# Minibinder variants against 3-oxoacyl-[acyl-carrier-protein] reductase

The target is 3-oxoacyl-[acyl-carrier-protein] reductase from leotiomyceta.

Target sequence: MADFHGKLAIITGAAKESGIGFATAWLLAEKGADVVLHYNTNQAAAEASVAKIRTLGVTAIAVQADATSPEFGRTIVKAFEEAFPGRNIDIIVNNAGYAAFSPSVTSFTLKEFDDSFHANVRGPLLLLEAALPHLASPGGRIINIGTVVARLGSKFAGIYAGSKAALNAMTLGWAEELGERGITVNVVAPGPIGTDLAPPEEHDLIQKFRAIQHLKRNGTAKEVAEIIAFLASAGSAFVTGQVIGVDGGLSYV

Starting binder sequence: SDEEEDLEKLFDVLDRLLERLIDVGASSDDAPEFLFLLMQGAFANGFTSKETYEIFAEFEATADAKIEAGKDGLELMADLFEHMNKAFRGY

Here is the predicted structure of the unmutated complex.
């Protein structure tokens, strides 16, 4: 397993204990990483999550920032600079986002479009821009959280899928530019994530997706976090510019 | 366990919403996919089975009034979409 002692990770969208962001922060901290946990509005969850991470013997802080704000990146990096003077940023996990779904092209609002692109596309760019002077070079790691629907599509996810496809495309450009510094940039694209408990009975709700998925279950936040942690590790140094599905085979049907 | 009970409640409310959607003209092929994606969106945002159930149950409490007001399946799905998105913003 990877060792992250002496490393510092910024993980966005990490307040809620059952989410991918927290699962990632927990796993990296178990292996010795110090962490900056970003949250949007759920201060109580963020404080509880930071307190839990501190029990692992690492330094952790919570940072409030609105992922739709033009100040998103600077706000997070300022908190990092204050709490960790003289340190590098080794790992950035862009997990904060807005997973909105609509029943029709006629059902969206312009606010939902703008917020989705600001949070899912501009937010990661602003964080990278602000963090760049502090990124470990070589050895830095950027992991963007995508989605299988960016490739699969869904009539219900046009804005969301479009925003994550934009992030996928930007990942390629960042991987080229930052590769000269020995920094890797990748996407982890989850499929259906949640509890791995069986539903009370087989339902029509899940049958369509199970018919095309090869591993016939939801993945867990921990299973996604394990792949993120691998991409954050020294062992992944030759993996860059990739979109890696963690989806039980759903995206390659 | 409590998690199993919460998941059972969640699927129960989803089944009741699905029935209402179909009754007012939603596609029997599309409505299950839509509800599943909303549930996955909640889980992706870190909501538990209990929290996800509560969000859907809150909407369910208003669904019959919306149907009485003349909303069809697509309009009801759009209202549910807006309801879920509001919850996902951390409110």
């Amino acid at each position: 397993m990877a060792d992250f002692h002496g490393k510092l990770a910024i993980i966005t969208g990490a307040a809620k204990e059952s989410g991918i962001g927290f699962a990632t922060a927990w796993l990296l901290a178990e292996k010795g990483a110090d962490v900056v946990l970003h949250y949007n509005t759920n201060q109580a969850a963020a404080e509880a999550s930071v307190a839990k991470i501190r029990t692992l013997g690492v330094t952790a802080i919570a940072v409030q920032a609105d992922a739709t704000s033009p100040e998103f990146g600077r706000t997070i990096v300022k908190a990092f600079e204050e709490a960790f003077p003289g340190r590098n940023i080794d790992i950035i996990v862009n997990n904060a986002g807005y997973a909105a779904f609509s029943p029709s092209v006629t059902s969206f609002t312009l606010k939902e479009f703008d917020d989705s692109f600001h949070a899912n596309v501009r937010g990661p760019l602003l964080l990278l821009e602000a963090a760049l002077p502090h990124l470990a070079s070589p050895g830095g790691r950027i992991i963007n959280i995508g989605t299988v629907v960016a490739r699969l599509g869904s009539k219900f996810a046009g804005i969301y899928a479009g925003s994550k496809a934009a992030l996928n495309a930007m990942t390629l450009g960042w991987a080229e530019e930052l590769g000269e510094r020995g920094i890797t940039v990748n996407v982890v694209a989850p499929g259906p994530i949640g509890t791995d408990l069986a539903p009370p009975e087989e339902h029509d709700l899940i049958q369509k997706f199970r018919a095309i998925q090869h591993l016939k279950r939801n993945g867990t936040a921990k299973e996604v976090a394990e792949i993120i942690a691998f991409l954050a590790s020294a062992g992944s140094a030759f993996v860059t510019g990739q979109v890696i599905g963690v989806d039980g085979g759903l995206s390659y049907v | 366990s409590d998690e199993e009970e919460d998941l059972e409640k969640l699927f129960d409310v989803l089944d009741r919403l699905l029935e209402r959607l179909i009754d007012v003209g939603a596609s029997s092929d599309d409505a299950p996919e839509f509800l599943f994606l909303l549930m996955q969106g909640a889980f992706a945002n870190g909501f538990t089975s209990k929290e996800t159930y509560e969000i859907f149950a809150e909407f369910e409490a208003t669904a019959d009034a919306k149907i009485e007001a003349g909303k069809d399946g697509l309009e009801l799905m759009a209202d549910l979409f807006e309801h879920m998105n509001k919850a996902f913003r951390g409110y």

All structures and binding outcomes here are computed predictions, and none has been checked by experiment.

## Step 1: N45Q

With N45Q in its second helix, the design is expected to be a stronger binder than the start. Asn45 only brushes the target's Lys16, Gly97 and Ala99, and the longer Gln45 adds a similarly faint contact with Tyr98. The clearer changes lie elsewhere: binder Tyr91 gains a backbone hydrogen bond with target Asn40 and a contact with Ala96, while binder Phe11 and Phe36 leave target Pro200 and Pro192, respectively. The benefit may therefore come from how the whole binder settles. This variant becomes the template, the best design so far and the basis for the next substitution.

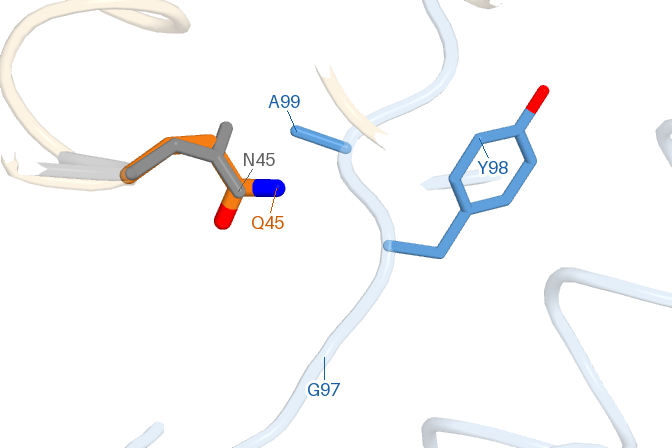
N45Q beside target Gly97, Tyr98 and Ala99, with the old side chain in gray, the new one in orange and target residues in blue. The close-ups each come from a single predicted structure, whose polar contacts are dashed; the text follows the consensus of the predictions, so the two can differ.

## Step 2: F81A

F81A, in helix 4, is predicted to strengthen binding. Phe81 lies against the target loop from Ala100 to Pro103 and against Glu112, whereas Ala81 reaches only Phe101. Other binder residues make new contacts, however: Ala78 with target Pro103, Asn85 with Ala100 and Gln45 with Tyr98. A backbone hydrogen bond between binder Tyr91 and target Thr41 is lost. Removing the ring plausibly lets the helix fit the loop more closely. F81A joins the template.

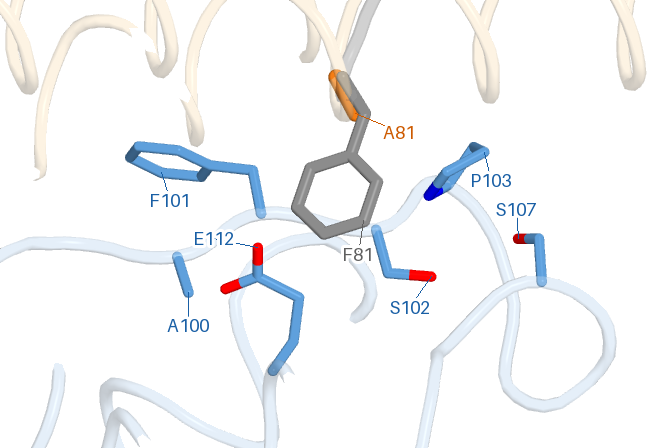
F81A with target Ala100, Phe101, Ser102, Pro103 and Glu112.

## Step 3: E3R

Reversing a charge in helix 1 with E3R leaves expected binding about the same. Arg3 keeps the hydrogen bond that Glu3 makes to target Thr195 and adds a salt bridge to Asp196. Among the changes farther away, binder Pro32 meets target Leu205, but binder Arg89 loses its hydrogen bonds to target Asn40 and Tyr98. The gains and losses may cancel, and the template keeps Glu3.

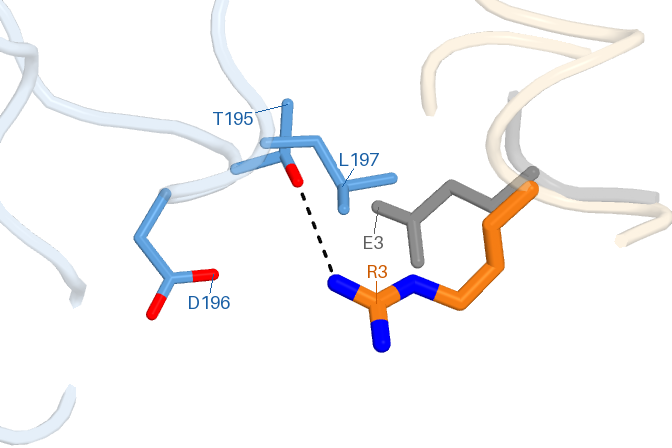
E3R near target Thr195, Asp196 and Leu197.

## Step 4: Q40H

The helix 2 variant Q40H is expected to bind about as well as the template. Gln40 has only glancing contact with target Pro192, Ile193 and Asn218, and His40 likewise grazes Pro192 and Asn218. Exchanging one loosely engaged polar side chain for another appears to matter little, and Gln40 stays.

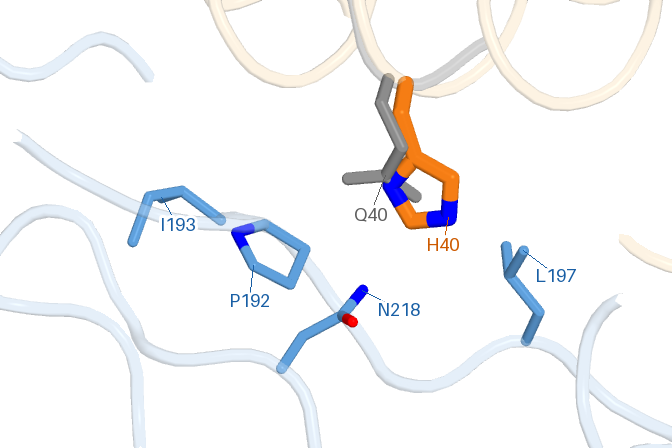
Q40H among target Pro192, Ile193, Leu197 and Asn218.

## Step 5: F47L

F47L, in the loop after helix 2, makes no appreciable difference to predicted binding. Phe47 rests against target Lys16, while the smaller Leu47 merely skims Ser18. Binder Gln40 gains a hydrogen bond to the target's Ile193 backbone, but several contacts lapse, including that of binder Phe36 with target Leu205. The contacts seem to be redistributed without net benefit, and the substitution is not carried forward.

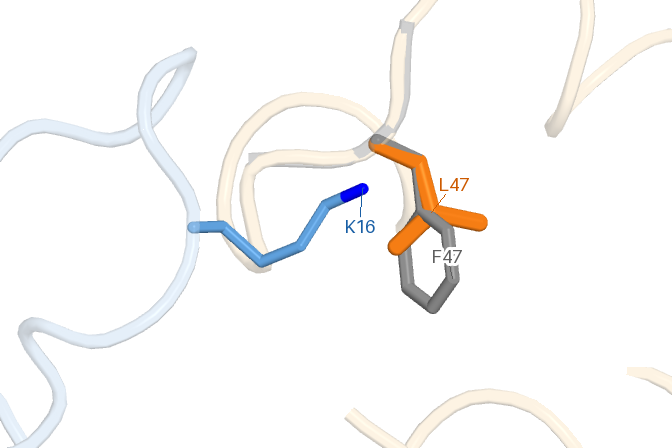
F47L next to target Lys16.

## Step 6: E3L

With E3L, the design is expected to be neither a stronger nor a weaker binder. Leucine's side chain cannot hydrogen bond to target Thr195 and makes a nonpolar contact with Leu197 instead. Across the interface, target Glu112 loses its salt bridge with binder Arg89 and gains a hydrogen bond from binder Asn85. These look like even trades, and the template is unchanged.

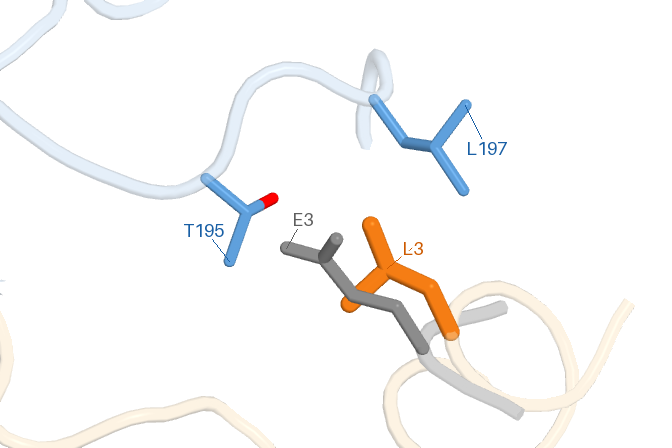
E3L alongside target Thr195 and Leu197.

## Step 7: E3D

Predicted binding holds level with E3D. The shorter Asp3 gives up the hydrogen bond to target Thr195 and hardly reaches Leu197, while binder Asn85 picks up a hydrogen bond to target Glu112. Since arginine, leucine and aspartate all fare like glutamate, neither the charge nor the hydrogen bond at this position seems important. Glu3 remains.

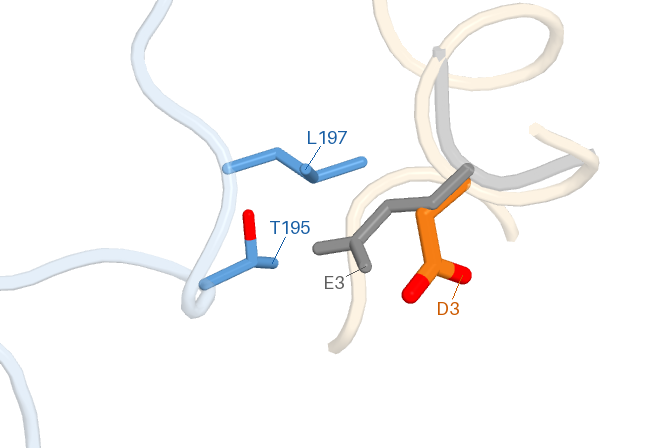
E3D with target Thr195 and Leu197.

## Step 8: A44D

A44D, in helix 2, is expected to give a stronger binder. Ala44 has no consistent contact with the target, whereas Asp44 hydrogen bonds to the backbone of target Ile193. Binder Gln40 now bonds to that residue's backbone too, and binder Phe36 and Phe43 gain contacts with target Leu197 and Thr195, respectively. Loops often leave backbone NH groups exposed, and a carboxylate is a good partner for them, so Asp44 may anchor the helix along this stretch. The template takes on A44D.

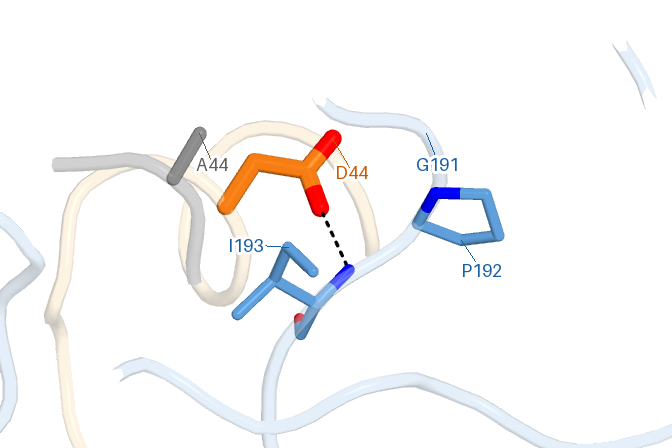
A44D beside target Gly191, Pro192 and Ile193.

## Step 9: E51D

Shortening an acidic side chain in helix 3 with E51D has little effect on expected binding. Glu51 forms a salt bridge with target Lys16, while Asp51 has no lasting target contact. Binder Gly90 gains a backbone-to-backbone hydrogen bond with target Thr41. Either that compensates, or the salt bridge is worth little, as is common for charges exposed to water. The template retains Glu51.

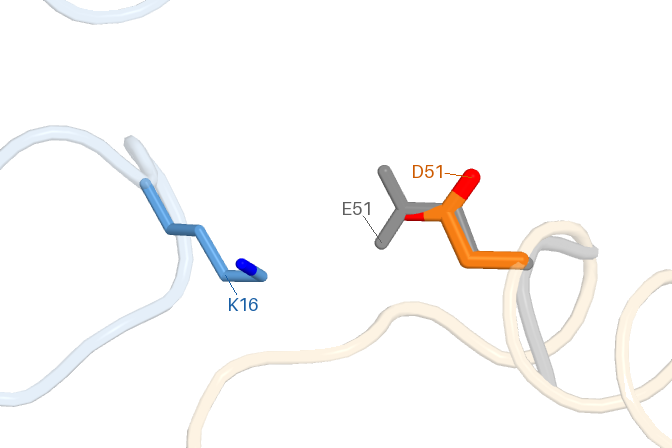
E51D and target Lys16.

## Step 10: F36Q

The design carrying F36Q in helix 2 is predicted to match the template in binding strength. Phe36 sits on a hydrophobic patch formed by target Leu197, Leu205, Ile206 and Phe209. Gln36 keeps only Leu205 and Ile206. That remaining contact may be enough, though the contacts do not show why losing the ring costs so little. Phe36 is kept.

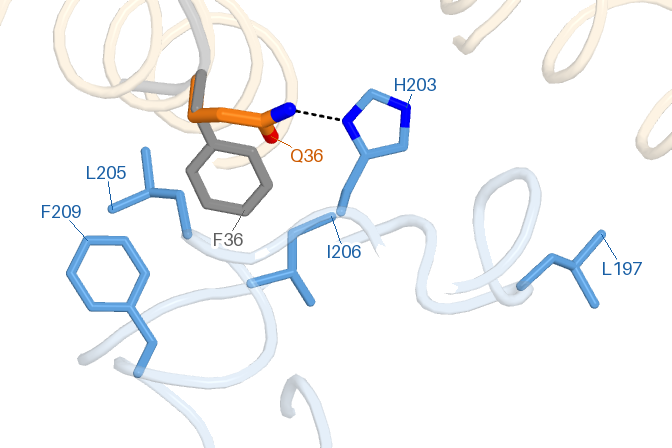
F36Q with target Leu197, Leu205, Ile206 and Phe209.

## Step 11: N85M

N85M, in helix 4, is expected to yield a comparable binder. Asn85 touches target Ala100 and hydrogen bonds to the Phe101 backbone. Met85 forfeits that bond but stretches across target Tyr98, Ala100 and Glu112. Nearby, binder Leu74 reaches target Ser104, and binder Gln45 loses its packing against target Ala99. Broader surface contact probably offsets the missing hydrogen bond, and the template stays as it is.

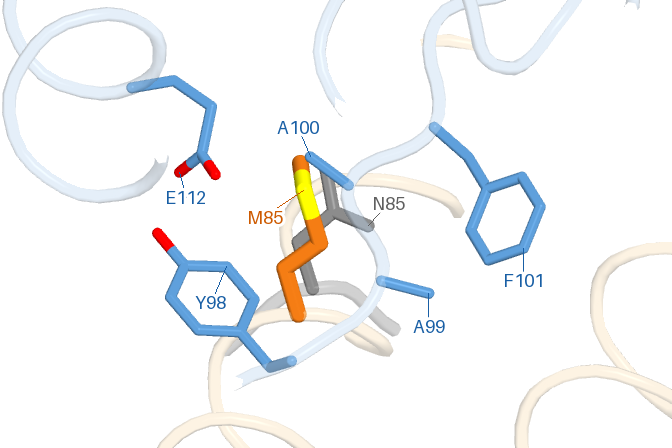
N85M among target Tyr98, Ala99, Ala100, Phe101 and Glu112.

## Step 12: M39V

Modelled binding is essentially unchanged by M39V in helix 2. The short, branched Val39 contacts target Leu197, as Met39 does, which suggests that a smaller hydrophobic side chain suffices. Elsewhere, binder Phe36 and Leu37 come away from target Phe209, while binder Phe11 meets target Pro199. Met39 stays in the template.

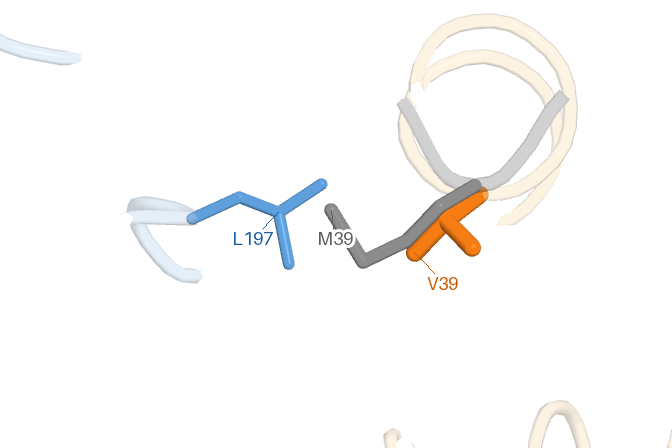
M39V next to target Leu197.

## Step 13: L74F

Placing a ring in helix 4 with L74F is expected to give a binder of similar strength. Leu74 contacts target Pro103, and Phe74 extends that contact to Ser104 and Ser107. These small polar residues presumably offer an aromatic ring little hydrophobic surface to bury. The substitution is set aside.

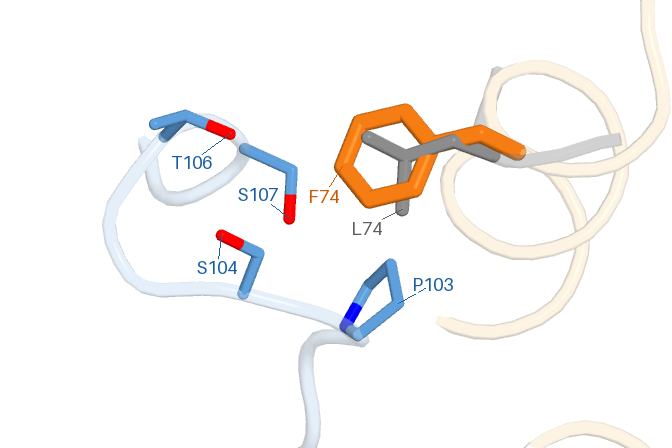
L74F near target Pro103, Ser104, Thr106 and Ser107.

## Step 14: Y91A

Y91A, at the binder's C-terminus, leaves predicted binding about where it is. Tyr91 nestles among target His38, Asn40, Ala67, Ala96, Gly97 and Tyr98, with hydrogen bonds to the backbones of Asn40 and Ala67. Ala91 only grazes target Lys16 and Asn40. The contacts do not explain why so large a loss is tolerated, although a terminal residue may be more mobile than a model suggests. Tyr91 is retained.

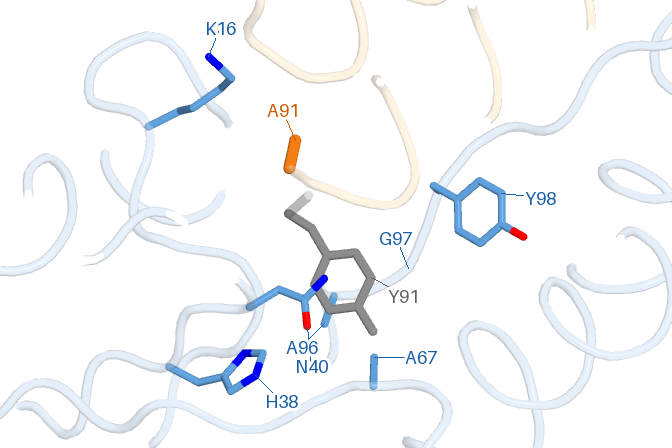
Y91A with target His38, Asn40, Ala67, Ala96, Gly97 and Tyr98.

## Step 15: Q40F

With Q40F in helix 2, the design is expected to be a weaker binder. In the current template, Gln40 lies against target Pro192 and hydrogen bonds to Asn218 and the Ile193 backbone. Phe40 keeps only the Pro192 contact. Binder Phe36 and Phe43 also lose target Leu197, and binder Leu37 loses target Phe209. A bulky nonpolar ring probably leaves polar partners unsatisfied and disturbs the fit of the helix. Histidine, tolerated in step 4, is smaller and polar, though that comparison uses a template without Asp44 in which Gln40 is less engaged. Gln40 stays.

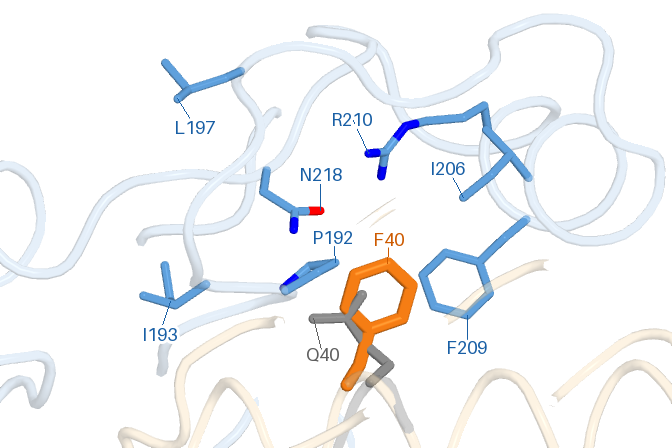
Q40F among target Pro192, Ile193, Leu197, Phe209 and Asn218.

## Step 16: F36D

Introducing a charge into helix 2 with F36D is predicted to leave binding much the same. Asp36 keeps contact with target Leu205 and Ile206, loses Leu197 and Phe209, and forms a hydrogen bond with Gln207. Binder Glu3 and Glu4 gain contact with target Leu197, while binder Gln40 loses its bond to target Asn218. Taken with F36Q, this suggests that position 36 does not depend on an aromatic ring despite its hydrophobic surroundings. The template keeps Phe36.

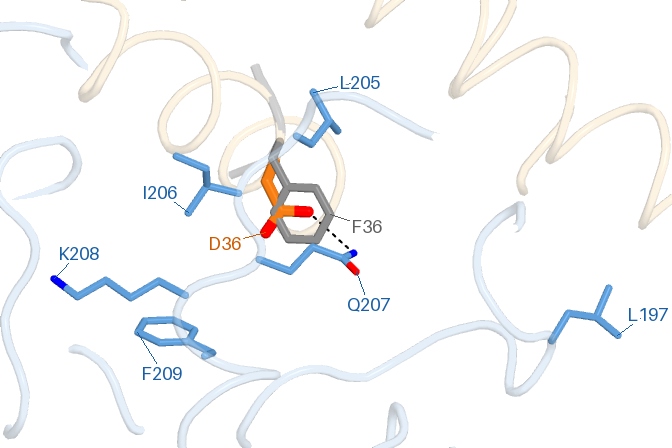
F36D with target Leu197, Leu205, Ile206, Gln207 and Phe209.

## The best design

The best design is the template from step 8, which carries N45Q, F81A and A44D. It is expected to be a far stronger binder than the starting design, and its interface is predicted with confidence.

Final binder sequence: SDEEEDLEKLFDVLDRLLERLIDVGASSDDAPEFLFLLMQGAFDQGFTSKETYEIFAEFEATADAKIEAGKDGLELMADLAEHMNKAFRGY

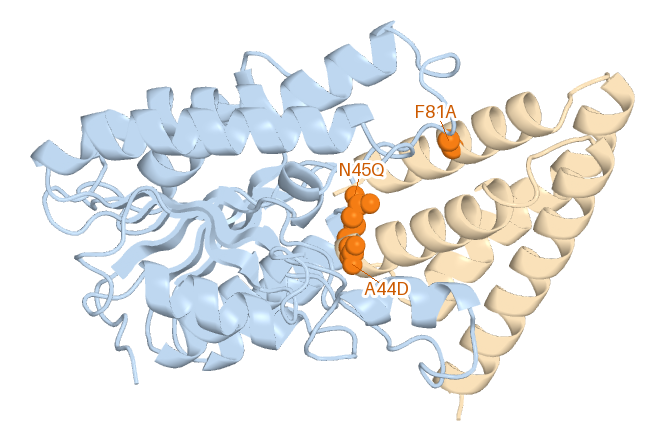
The whole final complex, with the target in pale blue, the binder in pale orange and the side chains that differ from the start as orange spheres.

## What this target wants from a binder

The predictions favor a binder whose second and fourth helices fit closely against the target's loops and pair with their backbone groups. Facing target Ile193, that means hydrogen-bonding side chains: aspartate at binder position 44 and a polar residue such as glutamine at 40. Along the target loop from Tyr98 to Pro103, glutamine is preferred to asparagine at binder position 45, where it bonds to the target's Ala99 backbone in the final model. A small alanine is favored at 81, apparently because it lets binder Ala78 and Asn85 reach the same loop.

Nonpolar contacts surround these positions. Binder Phe34, Leu37 and Leu38 together cover target Phe101, Pro103, Phe156 and Phe209, and binder Phe11 and Phe43 meet target Leu197, though no substitution tests these residues. Binder positions 3, 36, 39, 47, 51, 74, 85 and 91 tolerate the replacements tried, each made singly.

The predictions argue against phenylalanine at binder positions 40 and 81, where it seems to displace hydrogen bonds or crowd a loop. They also show no net reward for an added salt bridge at position 3 or a larger ring at 74, so extra contacts alone are a poor guide to predicted binding.